The target was a GCN5 family acetyltransferase from Alteromonadales.

Target sequence: MTKFYSKSFNELSALELYNLMKLRVDVFVVEQNCPYEELDGLDTAQQTQHILGYDNNELVAYARCLAPNTSYENSAAIGRVLVKQSHRGKGLAQAVVSLAKDICVSHWPDNGIEISAQCYLTDFYEAQGFKIVGEQYLEDGIPHIHMIAV

Starting nanobody, numbered sequentially along the chain: QVQLVESGGGSVQAGGSLRLSCAASGNISRLIWMGWFRQGPGKEREGVASIKWGGGKAYYTDSVKGRFTISQDNAKNTIYLQMNSLKPEDTAMYFCAGIEPLGGPEDIDGVKWYWGRGTQVTVSS

A model of the two together, with the target as the first chain:
């Protein structure tokens, strides 16, 4: 059974930090075959929340919550959402996003939550209560659209 | 896996035209978008144009709007970049790229990128 935790940077042990960064690199850089700067300097911010999903002490799901006015004016952000390849297709993506939304509401109750979603994922995020805002745009050559939850 | 093979690069005078092609082969049924990127001398790689795989809406970076056209021949599994009114600043290595979802329809881990080797476009004044 997968258990989820929310931790600030200072609550992460050195081993937890290593494991989550390795998982992010393994998925977003290695598996996705797209070299870019995965560590963007926002992971160590005091208000940043790291959402960790464990199955029997193995980290298998992750999301990052950023405070308002970090990525978006007056909105918190959710990003870096992933599920380890061995655990995909089991609803863990929905579970980690649901908790990330709850954490954002708990920490920043007066602010909305915004994401920049690749356009092929809009149905998934709409099912999680996000609504499309504005027009599609290119980000890194891929069509994206802003979505917000209140 | 997906293989991408570009062709059509070369040298041309300013004001000229070139047409780039990118043929996709392999397990292409999961592709959702394809596009063109470029990297000029001393510059970072930038997206140029993209199109939904299987036909659909095209998107362009501002510097090429009205001059470049991305298109697709579904029967040949090929995308094209028609480049008109070329300028010296269009000189770059041009890369074809394609993306597919990493998981099934309920997964959100993003996409896997496939890259061609690139084809050089040189525009002289």
């Amino acid at each position: 059974m997968t258990k989820f935790y929310s931790k600030s940077f200072n609550e992460l042990s050195a081993l937890e930090l290593y494991n989550l960064m390795k998982l992010r690199v393994d998925v977003f850089v290695v598996e996705q075959n797209c070299p870019y700067e995965e560590l963007d300097g926002l992971d160590t911010a005091q208000q940043t929340q790291h959402i960790l999903g464990y199955d029997n002490n193995e980290l298998v799901a992750y999301a990052r919550c950023l405070a308002p006015n970090t990525s978006y004016e007056n909105s918190a952000a959710i990003g870096r959402v992933l599920v380890k390849q061995s655990h995909r297709g089991k609803g863990l993506a929905q579970a980690v996003v649901s908790l990330a939304k709850d954490i954002c509401v708990s920490h920043w109750p007066d602010n909305g939550i915004e994401i920049s979603a690749q356009c092929y994922l809009t149905d998934f995020y709409e099912a999680q209560g996000f609504k499309i805002v504005g027009e599609q745009y290119l980000e890194d050559g891929i069509p994206h659209i802003h979505m917000i939850a209140v | 896996q997906v293989q991408l093979v570009e062709s059509g690069g070369g040298s041309v005078q300013a004001g000229g035209s070139l047409r780039l092609s990118c043929a996709a082969s392999g397990n292409i049924s999961r592709l959702i978008w394809m596009g063109w990127f470029r990297q000029g001398p001393g510059k970072e790689r930038e997206g140029v144009a993209s199109i939904k795989w299987g036909g659909g809406k095209a998107y362009y970076t501002d510097s090429v709007k009205g001059r470049f056209t991305i298109s697709q021949d579904n029967a040949k599994n090929t995308i094209y970049l028609q480049m008109n009114s070329l300028k010296p600043e269009d000189t770059a290595m041009y890369f074809c790229a394609g993306i597919e979802p990493l998981g099934g329809p309920e997964d959100i881990d993003g996409v896997k990128w496939y890259w061609g080797r690139g084809t050089q476009v040189t525009v002289s004044s």

All structures and binding effects described here were computed, and only experiments could confirm them.

## Candidate 1: Lys112Val

The Lys112Val variant, modelled in complex with the target, was seemingly a weaker binder than the starting sequence and was dropped. Lys112, in the binder's CDR3 loop, had only grazed the target's Glu31 and Gln32, yet with valine the complex could not be placed reliably. Such faint contacts did not explain the loss.

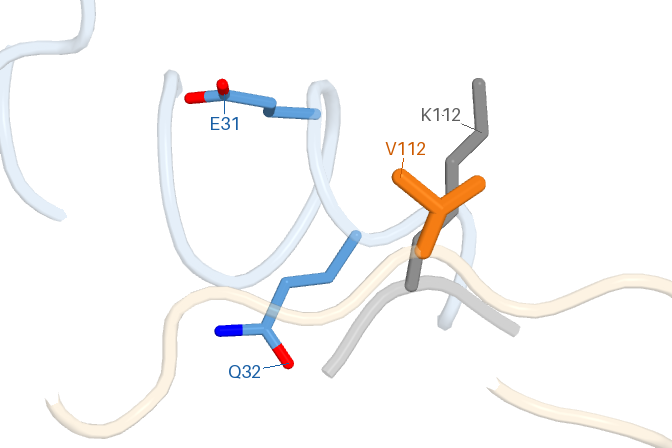
Lys112Val near the target's Glu31 and Gln32, with the old side chain gray, the new one orange and target residues blue. Dashes in these pictures mark polar contacts in a single prediction; only those that persist from model to model count as bonds in the text.

## Candidate 2: Asp107Pro

One would expect Asp107Pro to bind more tightly than the starting sequence, and it became the parent sequence for the next swap. Aspartate had rested against the target's Arg88, whereas proline lay against Phe124, an aromatic partner suited to its nonpolar ring. The surrounding CDR3 contacts shifted too. The binder's Ile108 left target Val81, Leu121 and Phe124, while its Leu102 reached Val27 and Arg88, and its Glu106 hydrogen-bonded to the backbone of Gly89.

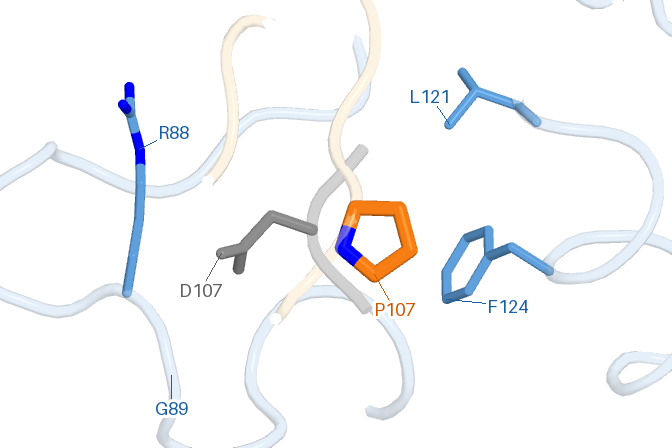
Asp107Pro with the target's Arg88, Gly89, Leu121 and Phe124.

## Candidate 3: Ile108Val + Asp109Pro

With Ile108Val + Asp109Pro present, the binder's hold was predicted to tighten, and both swaps were carried forward. Ile108 had touched the target's Leu82 and Val83, and the smaller valine touched Val83 and Arg88. Asp109 had hydrogen-bonded to target Tyr125 and the backbone of Arg80 and Val81. Proline gave up those bonds and nestled against Val81 and Leu121. Burying a nonpolar ring there may have cost less than burying a charge, although neither swap was tested alone.

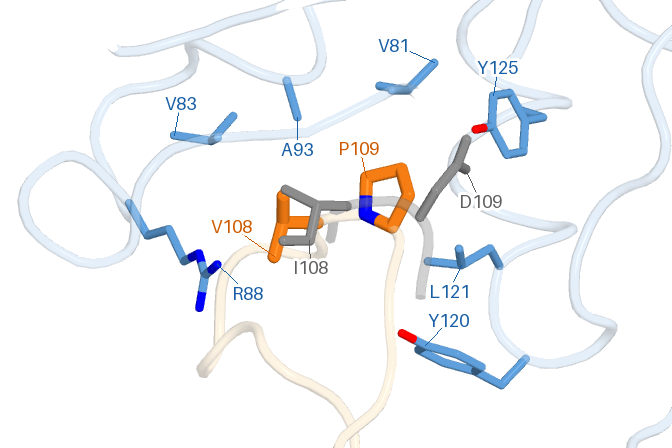
Ile108Val + Asp109Pro among the target's Val81, Val83, Arg88, Tyr120, Leu121 and Tyr125.

## Candidate 4: Gly110Phe

By the model's reckoning, Gly110Phe was about as good a binder as the parent sequence, which stayed in place. The glycine backbone had hydrogen-bonded to the target's Tyr120. Phenylalanine instead reached Val27, Phe28, Gln32, Leu82 and Arg88, but the binder's Leu102 lost target Arg88 and its Val108 lost Val83. The new packing apparently did no more than offset what it displaced.

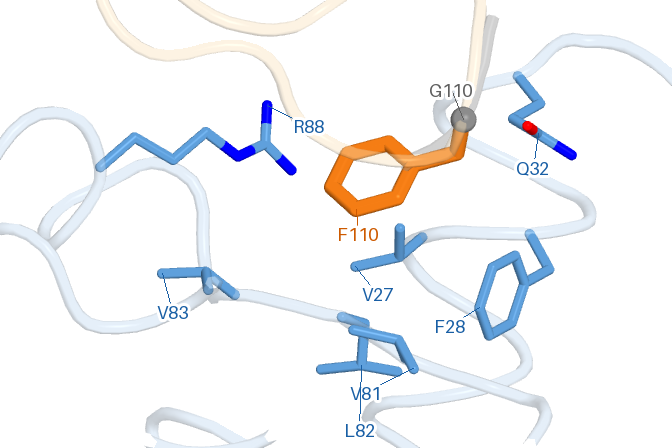
Gly110Phe with the target's Val27, Phe28, Gln32, Leu82 and Arg88.

## Candidate 5: Glu106Val

Predicted binding after Glu106Val was essentially unchanged, and the swap was not kept. Glutamate had hydrogen-bonded to the backbone of the target's Gly89, Lys90 and Gly91, while valine merely leaned on Gly89. Those bonds may have added little overall, since a carboxylate must shed water to form them.

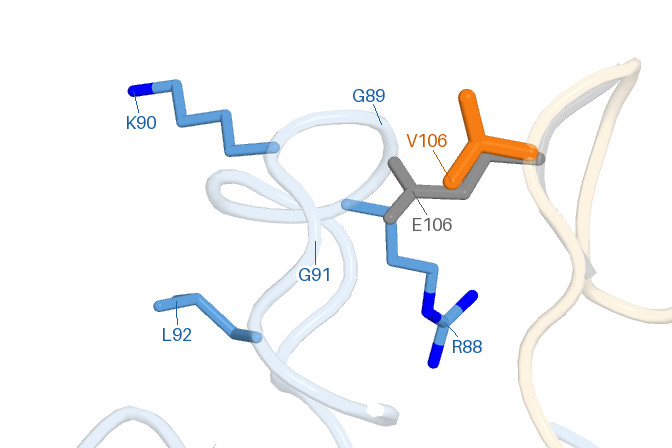
Glu106Val beside the target loop from Arg88 to Leu92.

## Candidate 6: Pro107Thr

Pro107Thr was judged likely to be detrimental to binding relative to the parent sequence, so proline stayed. Threonine touched the target's Gly89 in place of Phe124, and the binder's neighbouring Glu106 lost its contacts with Gly89 and Lys90. A more polar, less constrained residue probably seated this part of CDR3 less well.

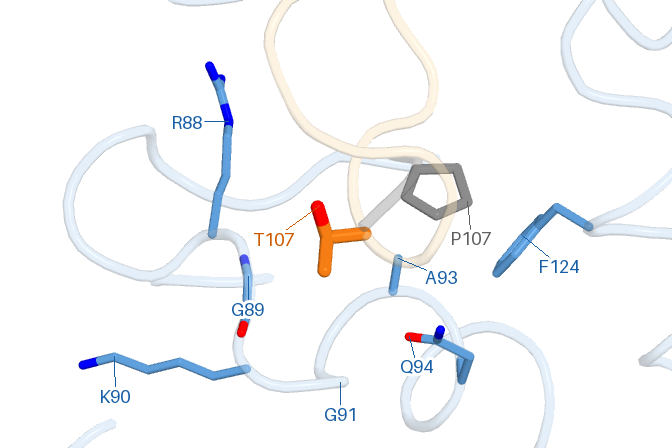
Pro107Thr with the target's Arg88, Gly89, Lys90 and Phe124.

## Candidate 7: Leu102Pro

Modelled with the target, the Leu102Pro variant appeared a far weaker binder than the parent sequence and was discarded. Leucine had lain against the target's Glu31 and Arg88, and with proline no dependable binding arrangement emerged. Proline lacks leucine's reach and, directly after the binder's Pro101, may have forced an unsuitable bend in CDR3.

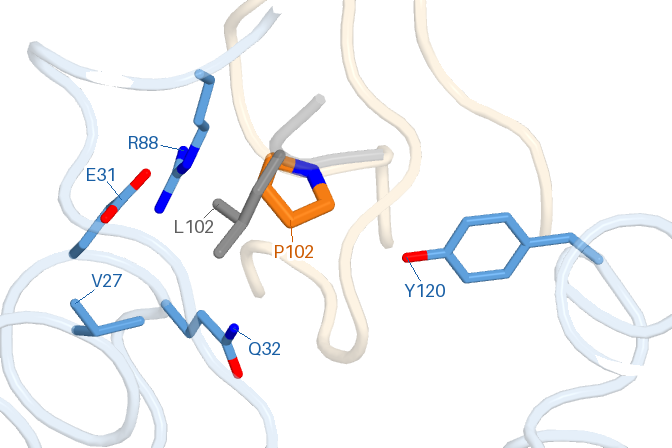
Leu102Pro near the target's Val27, Glu31, Gln32, Arg88 and Tyr120.

## Candidate 8: Pro109Asn

The Pro109Asn variant would be expected to bind much more weakly than the parent sequence, and it was set aside. Proline had fitted against the target's Val81 and Leu121, whereas asparagine left the binder's placement uncertain. A polar amide probably suited these hydrocarbon side chains poorly, and the ring's restraint on the backbone was also gone.

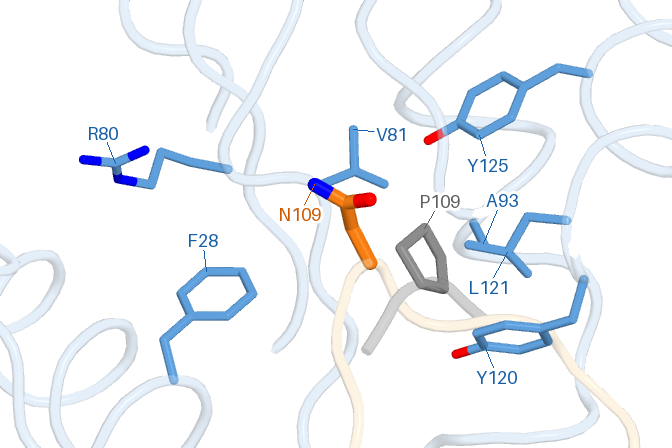
Pro109Asn among the target's Phe28, Val81, Tyr120, Leu121 and Tyr125.

## Candidate 9: Lys112Thr

With Lys112Thr in place, the predicted hold on the target loosened greatly, so lysine remained. As with valine, the light touch on the target's Glu31 and Gln32 gave way to an unresolved complex. Both replacements are short, uncharged and branched close to the backbone, so lysine may have mattered through its charge or its effect on loop shape.

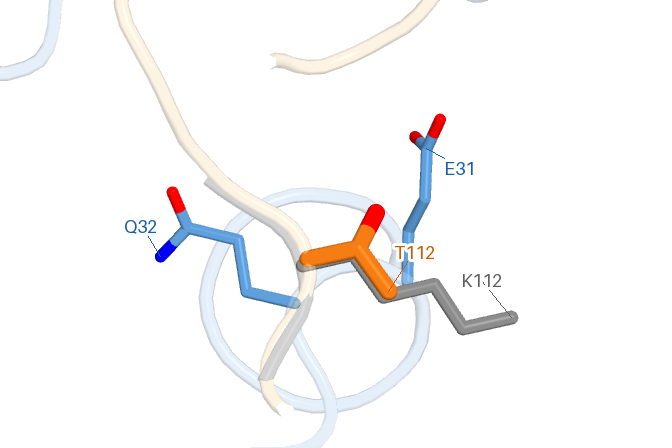
Lys112Thr near the target's Glu31 and Gln32.

## Candidate 10: Pro107Ala

The model rated Pro107Ala a weaker binder than the parent sequence, and it was not adopted. Alanine kept the contact with the target's Phe124, but the binder's Val108 lost Val83. Touching Phe124 thus seemed insufficient. Proline's edge over aspartate, threonine and alanine plausibly came in part from holding the loop in shape.

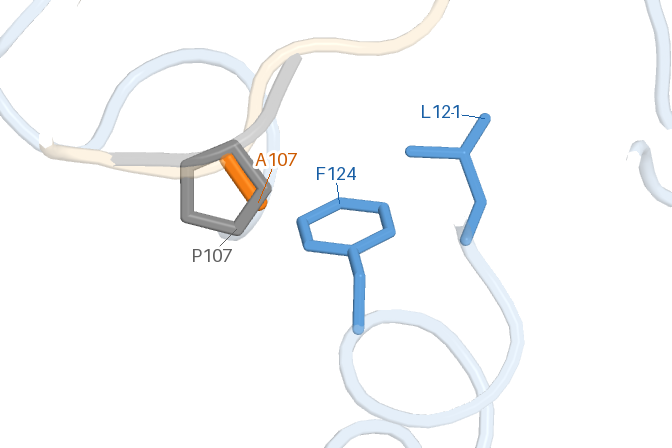
Pro107Ala with the target's Leu121 and Phe124.

## Candidate 11: Glu106Tyr + Val111Ile

After Glu106Tyr + Val111Ile, computed binding was sharply reduced, and neither swap was kept. Glu106 had bonded to the target backbone from Gly89 to Gly91, while Val111 had touched Tyr120 and made a backbone hydrogen bond to Gln32. The variant yielded no trustworthy complex. Either larger side chain might have crowded the interface, but their effects could not be separated.

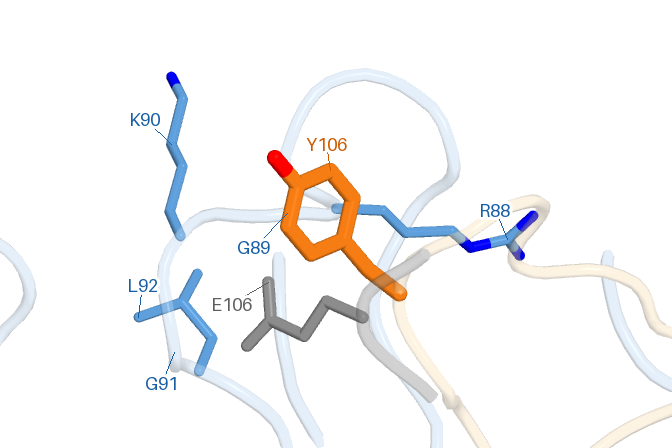
Glu106Tyr beside the target loop from Arg88 to Leu92.

## Candidate 12: Trp113Tyr

Trp113Tyr was predicted to benefit binding and entered the parent sequence. Like tryptophan, tyrosine hydrogen-bonded through its backbone to the target's Gln32 and Asn33 and lay against Cys34 and Ile142. It gave up packing against Gln32 but added a hydrogen bond to the backbone of Asp140, which may explain the gain. The binder's Val111 also reached target Ile142, while its Tyr59 lost Leu138.

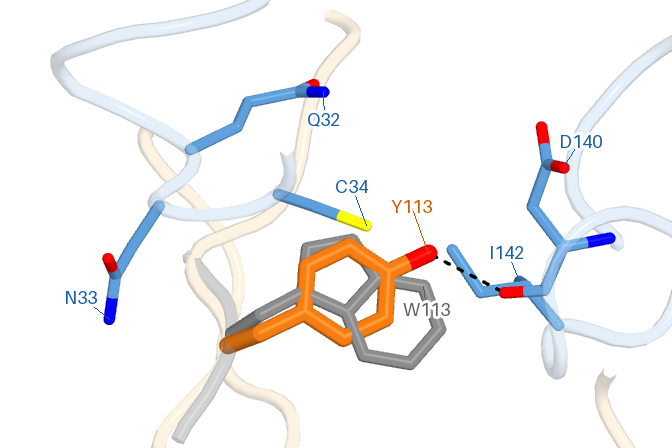
Trp113Tyr with the target's Gln32, Asn33, Cys34, Asp140 and Ile142.

## Candidate 13: Gly55Glu

In the modelled complex, the Gly55Glu variant seemed no different as a binder, and the parent sequence stood. Neither residue at this CDR2 position made lasting contact with the target, so the added charge presumably faced solvent. A new backbone hydrogen bond from the binder's Gly110 to target Gln118 brought no evident advantage.

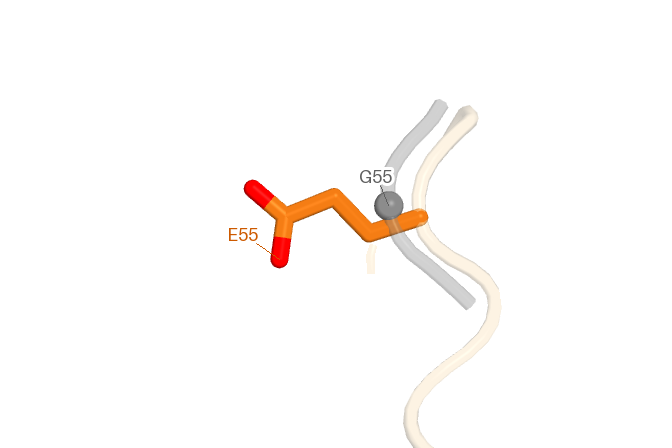
Gly55Glu, with no target residue close enough to be drawn.

## Candidate 14: Trp33Tyr

One would expect Trp33Tyr to bind more tightly than the parent sequence, which it replaced. Both rings at this CDR1 position rested on the target's Pro143, a common pairing of aromatic and proline rings. The binder's Tyr59 lost its hydrogen bond to target Gln136. The smaller ring may have fitted more comfortably, but the contacts gave no clear reason for the gain.

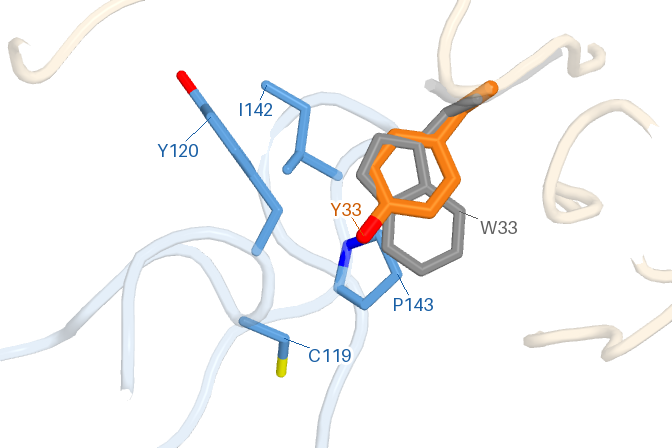
Trp33Tyr with the target's Cys119, Tyr120, Ile142 and Pro143.

## Candidate 15: Ile32Val + Tyr113Trp

With Ile32Val + Tyr113Trp present, the modelled hold loosened, and both swaps were rejected. Shortening the binder's Ile32 removed its contact with the target's Tyr120, and restoring tryptophan removed the bond to the Asp140 backbone. New contacts elsewhere, with target Gln32, Gly89 and Gln136, did not compensate. The earlier comparison at position 113 suggested that tryptophan contributed to the loss, while valine's share remained unknown.

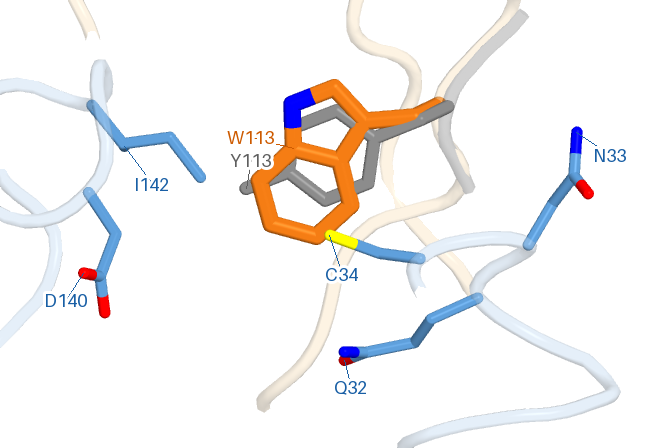
Tyr113Trp with the target's Gln32, Asn33, Cys34, Asp140 and Ile142.

## Candidate 16: Tyr33Ser

By the model's estimate, Tyr33Ser was a weaker binder than the parent sequence, so tyrosine was retained. Serine made no consistent contact where the ring had covered the target's Pro143, and was probably too short to reach it. The hydrogen bond to target Gln136 also passed from the binder's Lys57 to its Tyr59.

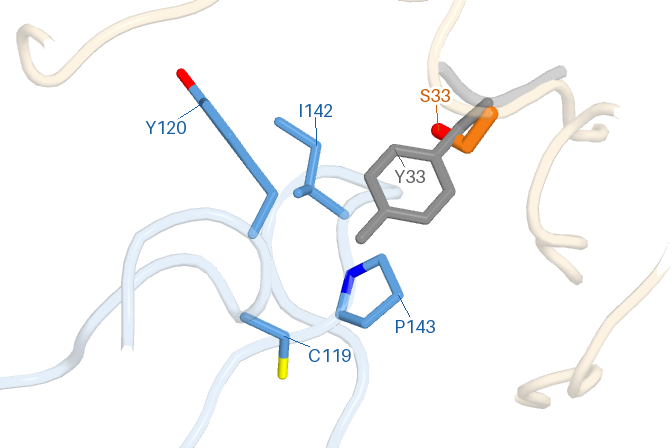
Tyr33Ser with the target's Cys119, Tyr120, Ile142 and Pro143.

## Candidate 17: Tyr59Thr + Glu106Asp

Predicted binding improved after Tyr59Thr + Glu106Asp, and both swaps were kept. In CDR2, Tyr59 had touched only the target's Pro143. Threonine kept that contact, added Gln136, Tyr137 and Leu138, and hydrogen-bonded to Gln136 in place of the binder's Lys57. The binder's Ser50 also reached Pro143, suggesting that the smaller residue let CDR2 settle closer. In CDR3, Asp106 bonded to the backbone of target Gly89 and Gly91, where glutamate had bonded to Lys90 and Gly91. Neither swap could be credited separately.

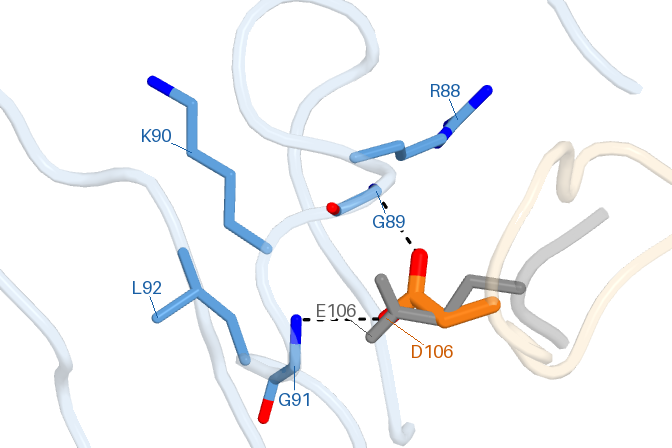
Glu106Asp beside the target loop from Arg88 to Leu92.

## What the predictions favored

The best design overall carried Trp33Tyr + Tyr59Thr + Glu106Asp + Asp107Pro + Ile108Val + Asp109Pro + Trp113Tyr. It was predicted to bind far better than the starting nanobody, through a confidently modelled interface.

Final sequence: QVQLVESGGGSVQAGGSLRLSCAASGNISRLIYMGWFRQGPGKEREGVASIKWGGGKATYTDSVKGRFTISQDNAKNTIYLQMNSLKPEDTAMYFCAGIEPLGGPDPVPGVKYYWGRGTQVTVSS

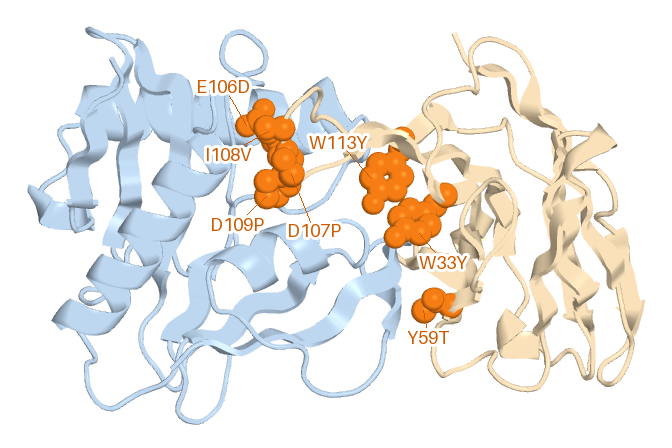
The final complex, with the target pale blue, the binder pale orange and side chains that differ from the start shown as orange spheres.

The predictions favored a CDR3 with a compact, nonpolar stretch of Pro107, Val108 and Pro109 against the target's Phe124, Val83, Val81 and Leu121. Beside it, the binder's Leu102 spanned target Glu31 and Arg88, and its Tyr113 linked the Gln32 to Cys34 segment with Asp140 and Ile142. The binder's Lys112 was best left alone despite its slight contact.

Outside CDR3, the models preferred an aromatic side chain at binder position 33 over the target's Pro143, with tyrosine ahead of tryptophan. Ile32 against target Tyr120, a small polar Thr59 beside Gln136 and an acidic Asp106 at the glycine-rich loop also belonged to the best design, though the support for each came from paired swaps.

Glutamate at binder position 55, valine at 106 and phenylalanine at 110 were tolerated without predicted gain. The changes to avoid were replacing either proline at 107 or 109, introducing proline at 102, putting a short branched residue at 112, shrinking 33 to serine, and enlarging 106 and 111 together.